# Refining a nanobody against ribosomal protein uL29

Target, the bacterial large ribosomal subunit protein uL29: MKVKDFREMNATELNQKIAVLKEELFNLRFQLATGQLENPMRIKEVKKSIARVKTIQREQEMKQA

Starting binder, a 126-residue nanobody (VHH): EVQLVESGGGLVQPGGSLRLSCAASGRTSRISLMAWFRQAPGQEREFVAGIEVSDGDILYADSVRGRFTNSRDNSKNTLYLQMNSLRAEDTAVYYCAALAWSGDDPDDDSALELYWGQGTLVTVSS

A model of the two together, with the target as the first chain:
């Protein structure tokens, strides 16, 4: 998922996106620990997406300060 | 190894409140995630609430959001679940779970080991 896609979101949308991604990451980690996860690369993708959304949040907060 | 012991379960009327505790012991410095799950009779175990230990971020299942509060006392390695506005459908055995890394790299999710407590029964009934 590209950084550009997140830059068009407002603060509410970004917060919601982070919440959804964090919930997915929690579930993926438990699935991995039980041996039920088919795609371990999804964990890396979700971690990167969370980092990208948080970076964009910080940039928006700095522009609005 | 990590040991988890739940407490605080009991019988409560609809609309009531209970506070569950989960005390972690053993190699607790390696815990990266803790969570509450619950299992009603004849149902699969379902996620209730979780906390990421490193930054304290808290997550809730939609069914409990706004009614339950998850928190953790880092100094005591204890996870709490404050349950308010309890309903009959909240009746279940509540389990504490922890993921702890076993290798040298705390970011290596493939090295996470899952630990469960024995559960504490919550019954919501008039």
């Amino acid at each position: 998922m590209k950084v550009k896609d997140f830059r068009e979101m407002n603060a509410t949308e970004l917060n919601q996106k982070i919440a959804v991604l964090k919930e997915e990451l929690f579930n993926l980690r438990f699935q991995l620990a039980t041996g039920q996860l088919e795609n371990p690369m999804r964990i890396k993708e979700v971690k990167k997406s969370i980092a990208r959304v948080k970076t964009i949040q910080r940039e928006q907060e700095m522009k609005q300060a | 190894e990590v040991q988890l012991v739940e407490s605080g379960g009991g019988l409560v009327q609809p609309g009531g409140s209970l506070r569950l505790s989960c005390a972690a012991s053993g190699r607790t410095s390696r815990i990266s995630l803790m969570a509450w799950f619950r299992q009603a009779p004849g149902q699969e175990r379902e996620f209730v609430a979780g906390i990421e230990v490193s930054d304290g971020d808290i997550l809730y299942a939609d069914s409990v959001r706004g009614r339950f509060t998850n928190s953790r006392d880092n100094s005591k390695n204890t996870l709490y679940l404050q349950m308010n506005s309890l309903r009959a459908e909240d009746t279940a055995v509540y389990y504490c779970a922890a993921l702890a890394w076993s290798g040298d790299d705390p970011d290596d999710d493939s090295a996470l080991e899952l630990y469960w407590g024995q559960g504490t029964l919550v019954t919501v009934s008039s």

The site is a helical surface of the target, where the aromatic rings of F26 and F30 lie among the positively charged K22, R29 and K47. The nanobody meets it with all three CDR loops and part of its framework. Residues are numbered sequentially along each chain, not by an antibody scheme.

All structures here are computer models, and every effect on binding is predicted from them, not measured. Each step mutates the current lead, initially the starting binder, and is compared with it.

## Step 1: L33->D/E52->T

The binder's L33, in CDR1, rests against the target's F26 and R29. Its E52, in CDR2, forms a salt bridge with R29.

The predicted affinity is essentially unaltered, so the lead stays. D33 now pairs with R29 and lies against F26 and F30, while T52 only grazes F26. One salt bridge may simply replace the other.

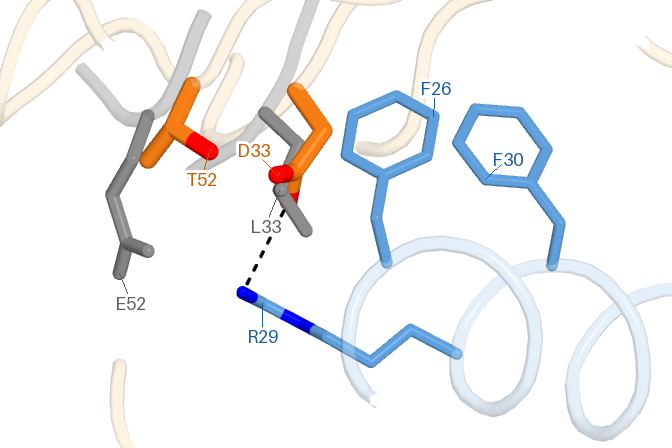
L33->D/E52->T beside the target's F26, R29 and F30, with old side chains gray, new ones orange and target residues blue. In every panel, a dashed line is a polar contact in that particular model; a bond that most other predictions lack is treated as absent in the text.

## Step 2: G50->S/L59->A

In CDR2, G50 just reaches the target's F26, and L59 lies against K22 and F26.

Swapping in this pair is expected to leave a weaker binder, and it is dropped. No reliable bound structure emerges, so the cause is uncertain. Alanine could remove useful hydrophobic surface, or serine could crowd the space beside F26.

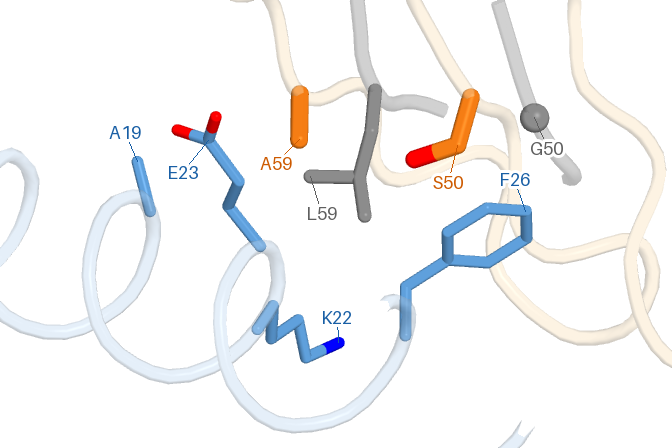
G50->S/L59->A near the target's K22, E23 and F26.

## Step 3: E52->F

This mutation exchanges the binder's E52, a salt-bridge partner of the target's R29, for an aromatic ring.

Following E52->F, the modelled complex is more stable, and the variant becomes the current lead. F52 settles against the target's F26 and K22. Elsewhere, the binder's L33 reaches F30, D55 pairs with K22, and L59 shifts from K22 to E23. Covering nonpolar surface seems worth more here than the lost charge pair, perhaps because the binder's D109 still pairs with R29.

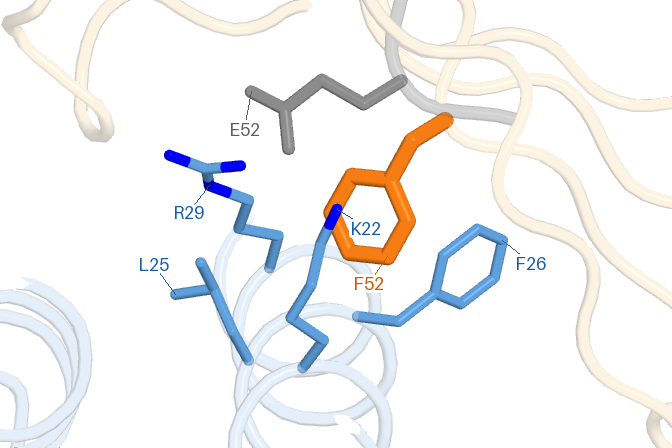
E52->F among the target's K22, L25, F26 and R29.

## Step 4: L33->D/F52->E

In the current lead, L33 touches the target's F26, R29 and F30, while F52 covers K22 and F26.

According to the prediction, this variant binds far worse, and it is discarded. D33 pairs with R29 and still touches F26, and E52 pairs with K22. These salt bridges apparently cannot repay the lost hydrophobic packing, and two nearby carboxylates may also repel each other.

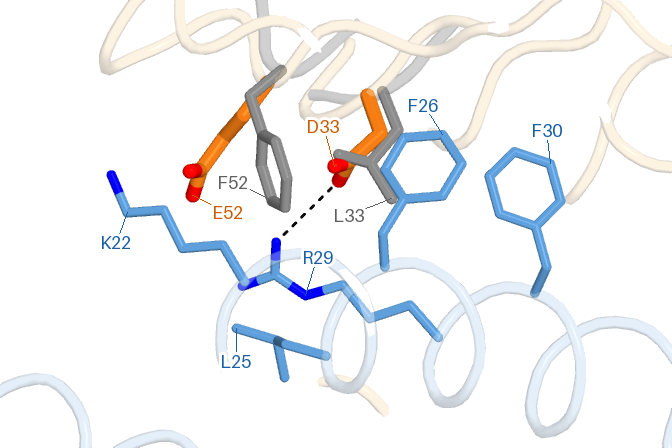
L33->D/F52->E with the target's K22, F26, R29 and F30.

## Step 5: D57->Q/L59->D

In CDR2, D57 lies along the target's K22 and forms a salt bridge with it. L59 touches E23 and F26.

Predicted affinity is severely compromised, and the lead is unchanged. The modelling finds no dependable binding mode. Plausibly, glutamine gives up the charge pair while aspartate brings a negative charge close to the target's E23, but the effects cannot be separated.

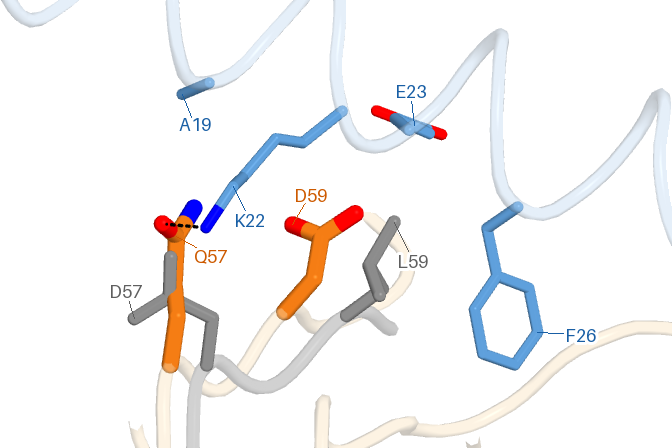
D57->Q/L59->D near the target's K22, E23 and F26.

## Step 6: S54->G

The binder's S54 sits in CDR2 and makes no lasting contact with the target.

Swapping in glycine should, by the prediction, leave an equally good binder, so serine stays. G54 makes no steady contact either, suggesting that this side chain matters little to the interface.

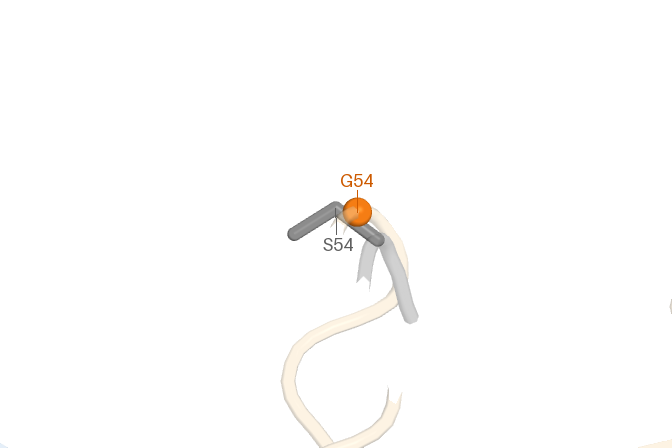
S54->G, with no target residue close enough to be drawn.

## Step 7: L99->F/D109->S

In CDR3, L99 lies against the target's R29 and F30. D109 forms salt bridges with R29 and K47 and touches I43.

Following these mutations, the complex is predicted to be far less stable, and neither is kept. The models give no trustworthy arrangement to inspect. Serine cannot supply the charge of D109, and phenylalanine may be too bulky at 99; either could be responsible.

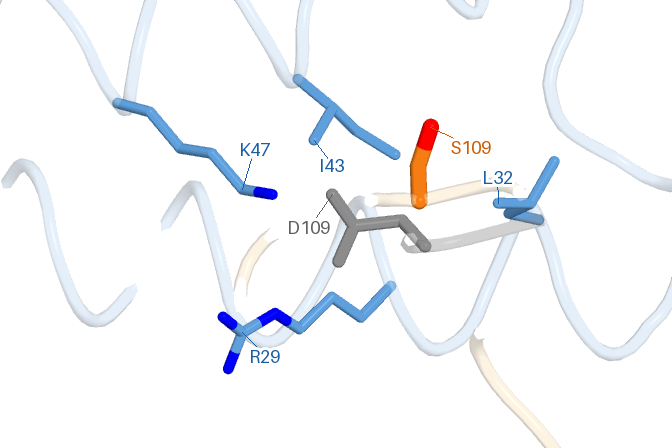
D109->S beside the target's R29, L32, I43 and K47.

## Step 8: L59->K

The binder's L59, which touches the target's E23 and F26, becomes a long, positively charged residue.

According to the prediction, the variant binds worse than the current lead and is set aside. K59 hydrogen-bonds to the backbone of the target's A19 and lies along K22 and E23, but it leaves F26 and forms no salt bridge with E23. Losing that ring contact is a likely cost.

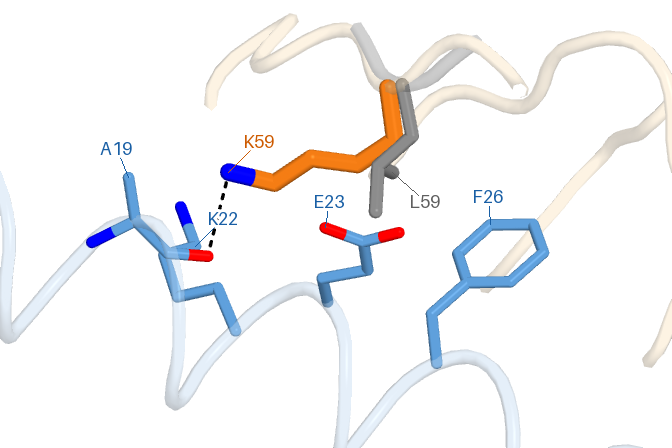
L59->K with the target's A19, K22, E23 and F26.

## Step 9: A97->T/L112->Q

In CDR3, A97 sits against the target's F30, and L112 against R29.

Predicted affinity is compromised, so both original residues stay. T97 now only brushes F30, and Q112 only brushes the target's A33. The binder's F52 gains L25, but its A35 loses F30. The more polar pair seems to loosen the fit around R29 and F30.

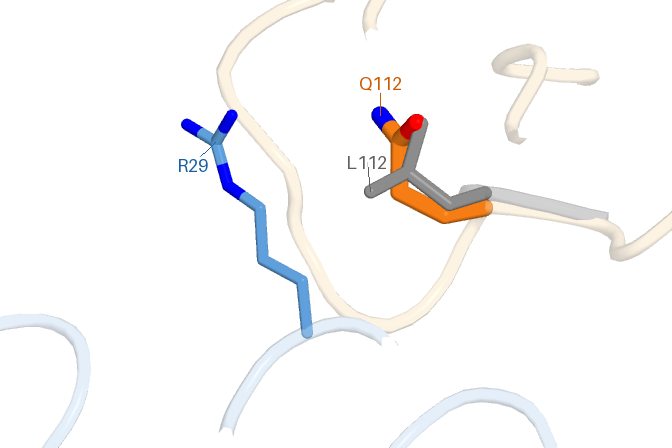
L112->Q next to the target's R29.

## Step 10: F52->T

The binder's F52, resting on the target's K22 and F26, becomes a small polar residue.

Swapping in threonine is expected to weaken binding, and phenylalanine is retained. T52 scarcely reaches F26 and no longer touches K22. Together with step 3, this suggests that the ring itself contributes, beyond any benefit of removing glutamate.

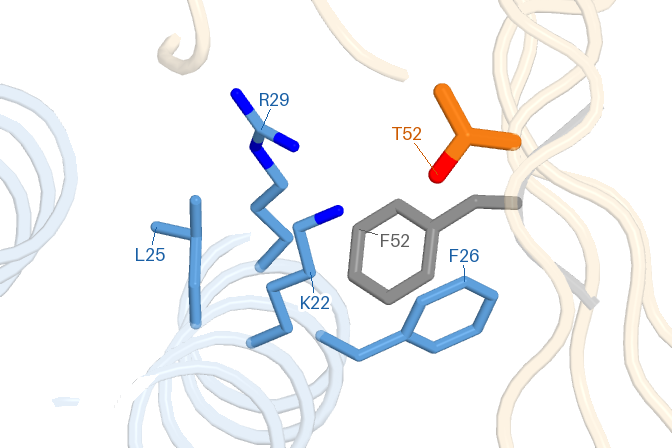
F52->T among the target's K22, L25, F26 and R29.

## Step 11: L33->N/A111->N

The binder's L33 touches the target's F26, R29 and F30. A111, in CDR3, has no steady contact.

Following this pair, the modelled complex is more stable, and both mutations enter the current lead. N33 stays against F26 and hydrogen-bonds to R29, while N111 remains off the target. The binder's F52 also reaches L25 and D109 presses against R29, although A35 loses F30. A neutral amide may suit the boundary between a ring and an arginine, but an indirect effect of N111 cannot be excluded.

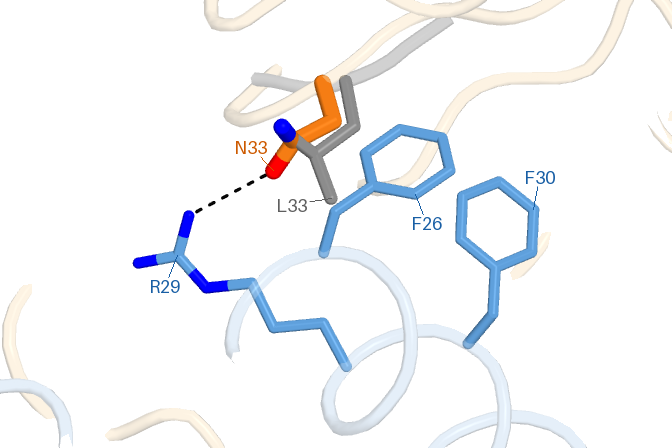
L33->N beside the target's F26, R29 and F30.

## Step 12: A35->L/F52->Y

In the current lead, A35 of CDR1 touches the target's F26, and F52 lies against K22, L25 and F26.

According to the prediction, the variant binds far worse, and it is dropped. L35 still touches F26. Y52 hydrogen-bonds to the backbone of K22 and F26 but packs only against K22, and the binder's A97 loses F30. Extra bulk at either position may disturb a snug fit.

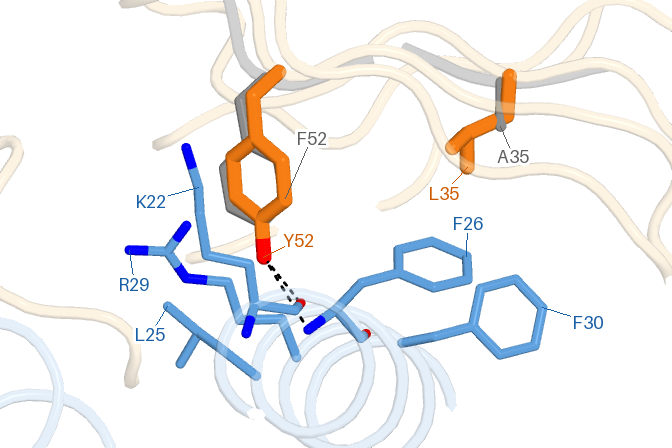
A35->L/F52->Y with the target's K22, L25, F26, R29 and F30.

## Step 13: F52->E/D109->E

The binder's F52 covers the target's K22, L25 and F26. Its D109 pairs with R29 and K47 and lies against R29 and I43.

Predicted affinity is severely compromised, and the lead stands. E109 preserves the contacts of aspartate, whereas E52 trades its packing for a salt bridge with R29. The binder's D57 also stops packing against K22, and new contacts elsewhere do not compensate. Steps 3 and 10 make the lost ring the likelier cause, though E109 is not tested alone.

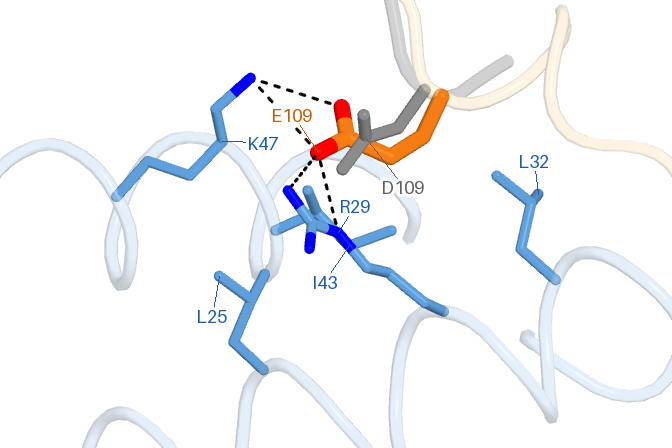
D109->E beside the target's R29, I43 and K47.

## Step 14: L59->W/P106->F

The binder's L59 touches the target's E23 and F26. P106, in CDR3, makes no lasting contact.

Swapping in the two aromatics is predicted to give a stronger binder, which becomes the current lead. W59 lies against E23 and F26, while F106 just reaches K47. The binder's F37 and L99 gain F26, and W116 gains F30, although A97 loses F30 and D107 loses its backbone hydrogen bond to K47. The broad tryptophan may help enclose F26, but removing proline could also reshape CDR3.

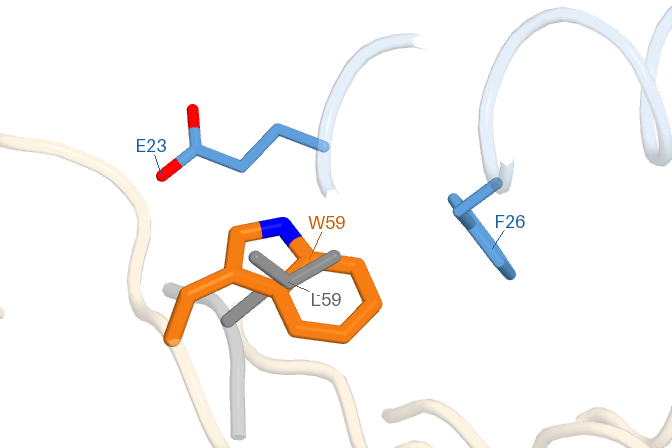
L59->W against the target's E23 and F26.

## Step 15: S102->T

The binder's S102, in CDR3, has no steady contact with the target.

Following S102->T, the modelled complex is about equally stable, so the mutation is not adopted. T102 also stays clear of the target. The backbone hydrogen bond between the binder's D107 and the target's K47 returns, without evident benefit.

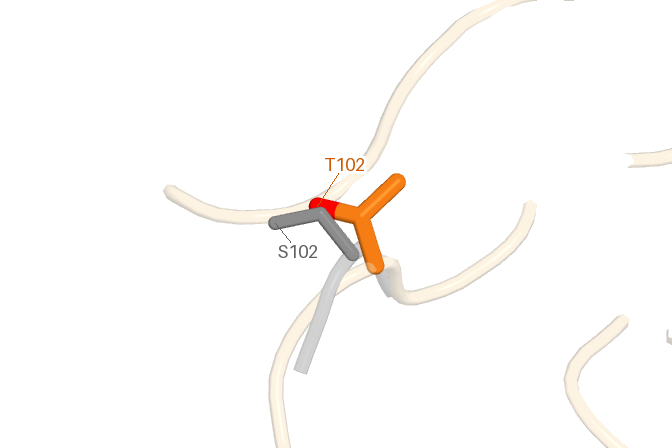
S102->T, with no target residue within drawing range.

## Step 16: N33->V

The binder's N33 lies against the target's F26 and hydrogen-bonds to R29.

According to the prediction, the valine variant binds far worse, and asparagine stays. V33 still touches F26 but cannot make the hydrogen bond. The binder's F52 also loses L25, L99 loses F26, and D55 loses a salt bridge with the target's K54. The link to R29 may help hold the surrounding interface in place, though valine's branched shape could also fit poorly.

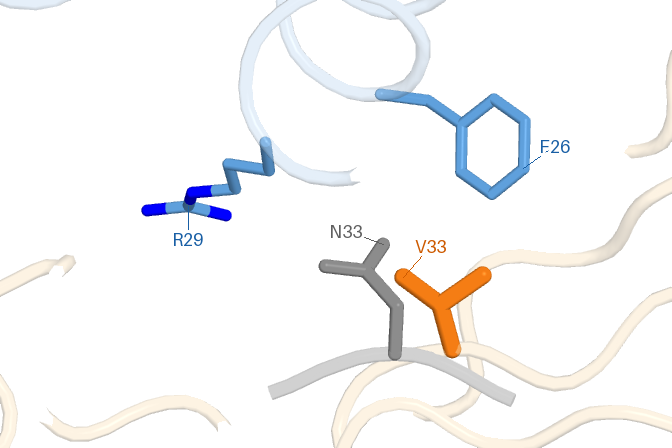
N33->V beside the target's F26 and R29.

## Step 17: M34->E/S54->G

Neither M34 in CDR1 nor S54 in CDR2 makes a lasting contact with the target.

Predicted affinity is essentially unaltered, and the lead is kept. Neither new residue engages the target. The binder's D55 loses its salt bridge with the target's K54, which suggests that this pairing is dispensable.

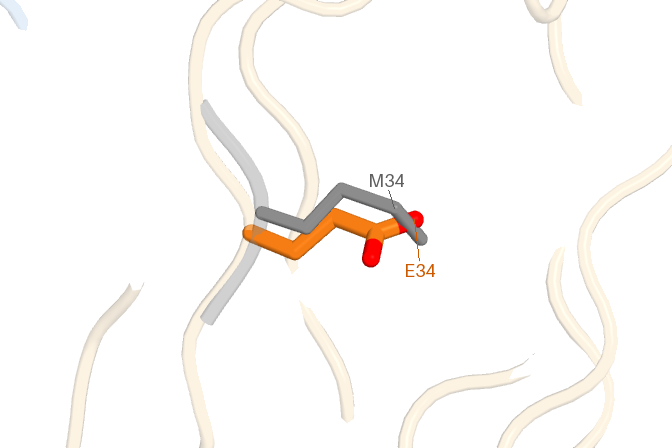
M34->E, with no target residue near enough to show.

## Step 18: L99->T/F106->Y

In CDR3, L99 spans the target's F26, R29 and F30, while F106 only grazes K47.

Swapping in this pair is expected to leave a far weaker binder, and it is dropped. T99 reaches only F30, and Y106 has no steady contact. The binder's A97 regains F30, but W116 loses it. Shortening the central leucine is the likelier cause, although the mutations are not separated.

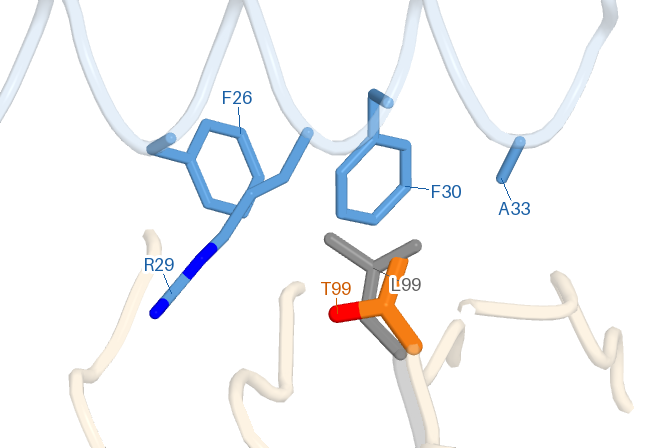
L99->T with the target's F26, R29, F30 and A33.

## The resulting design

The best design overall is the lead from step 14: EVQLVESGGGLVQPGGSLRLSCAASGRTSRISNMAWFRQAPGQEREFVAGIFVSDGDIWYADSVRGRFTNSRDNSKNTLYLQMNSLRAEDTAVYYCAALAWSGDDFDDDSNLELYWGQGTLVTVSS

It carries L33->N/E52->F/L59->W/P106->F/A111->N and is predicted to bind far better than the starting nanobody. Confidence in its modelled interface is moderate.

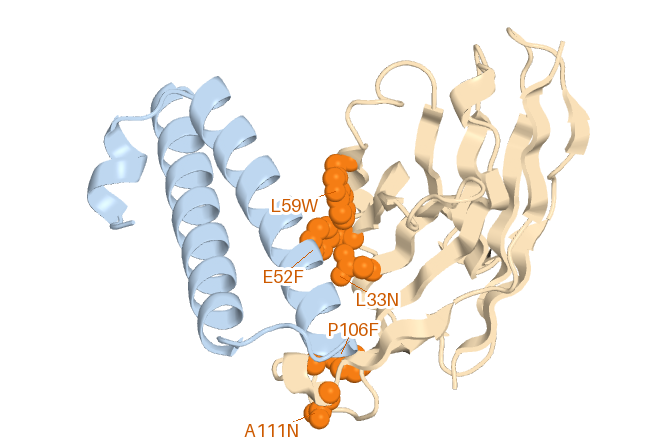
The final complex, with the target pale blue, the binder pale orange and side chains that differ from the start as orange spheres.

## What this target wants from a binder

The predictions favor hydrophobic cover over the target's F26 and F30 and the neighboring helix surface. On the binder, this means phenylalanine at 52, a large nonpolar residue such as tryptophan at 59, and leucine at 99, supported by F37, F47, L114 and W116.

Polar groups are favored where they meet the target's basic residues. The binder's N33 hydrogen-bonds to R29, D109 pairs with R29 and K47, and D57 pairs with K22, although neither aspartate is tested alone. Binder positions 34, 54 and 102 appear indifferent to the changes tried.

The predictions argue against glutamate or threonine at 52, valine at 33, and small or charged residues at 59. On the evidence of paired mutations only, they also discourage replacing L99, enlarging A35 or making positions 97 and 112 more polar. Above all, they disfavor giving up packing around the target's rings to gain another salt bridge or hydrogen bond at 52 or 59.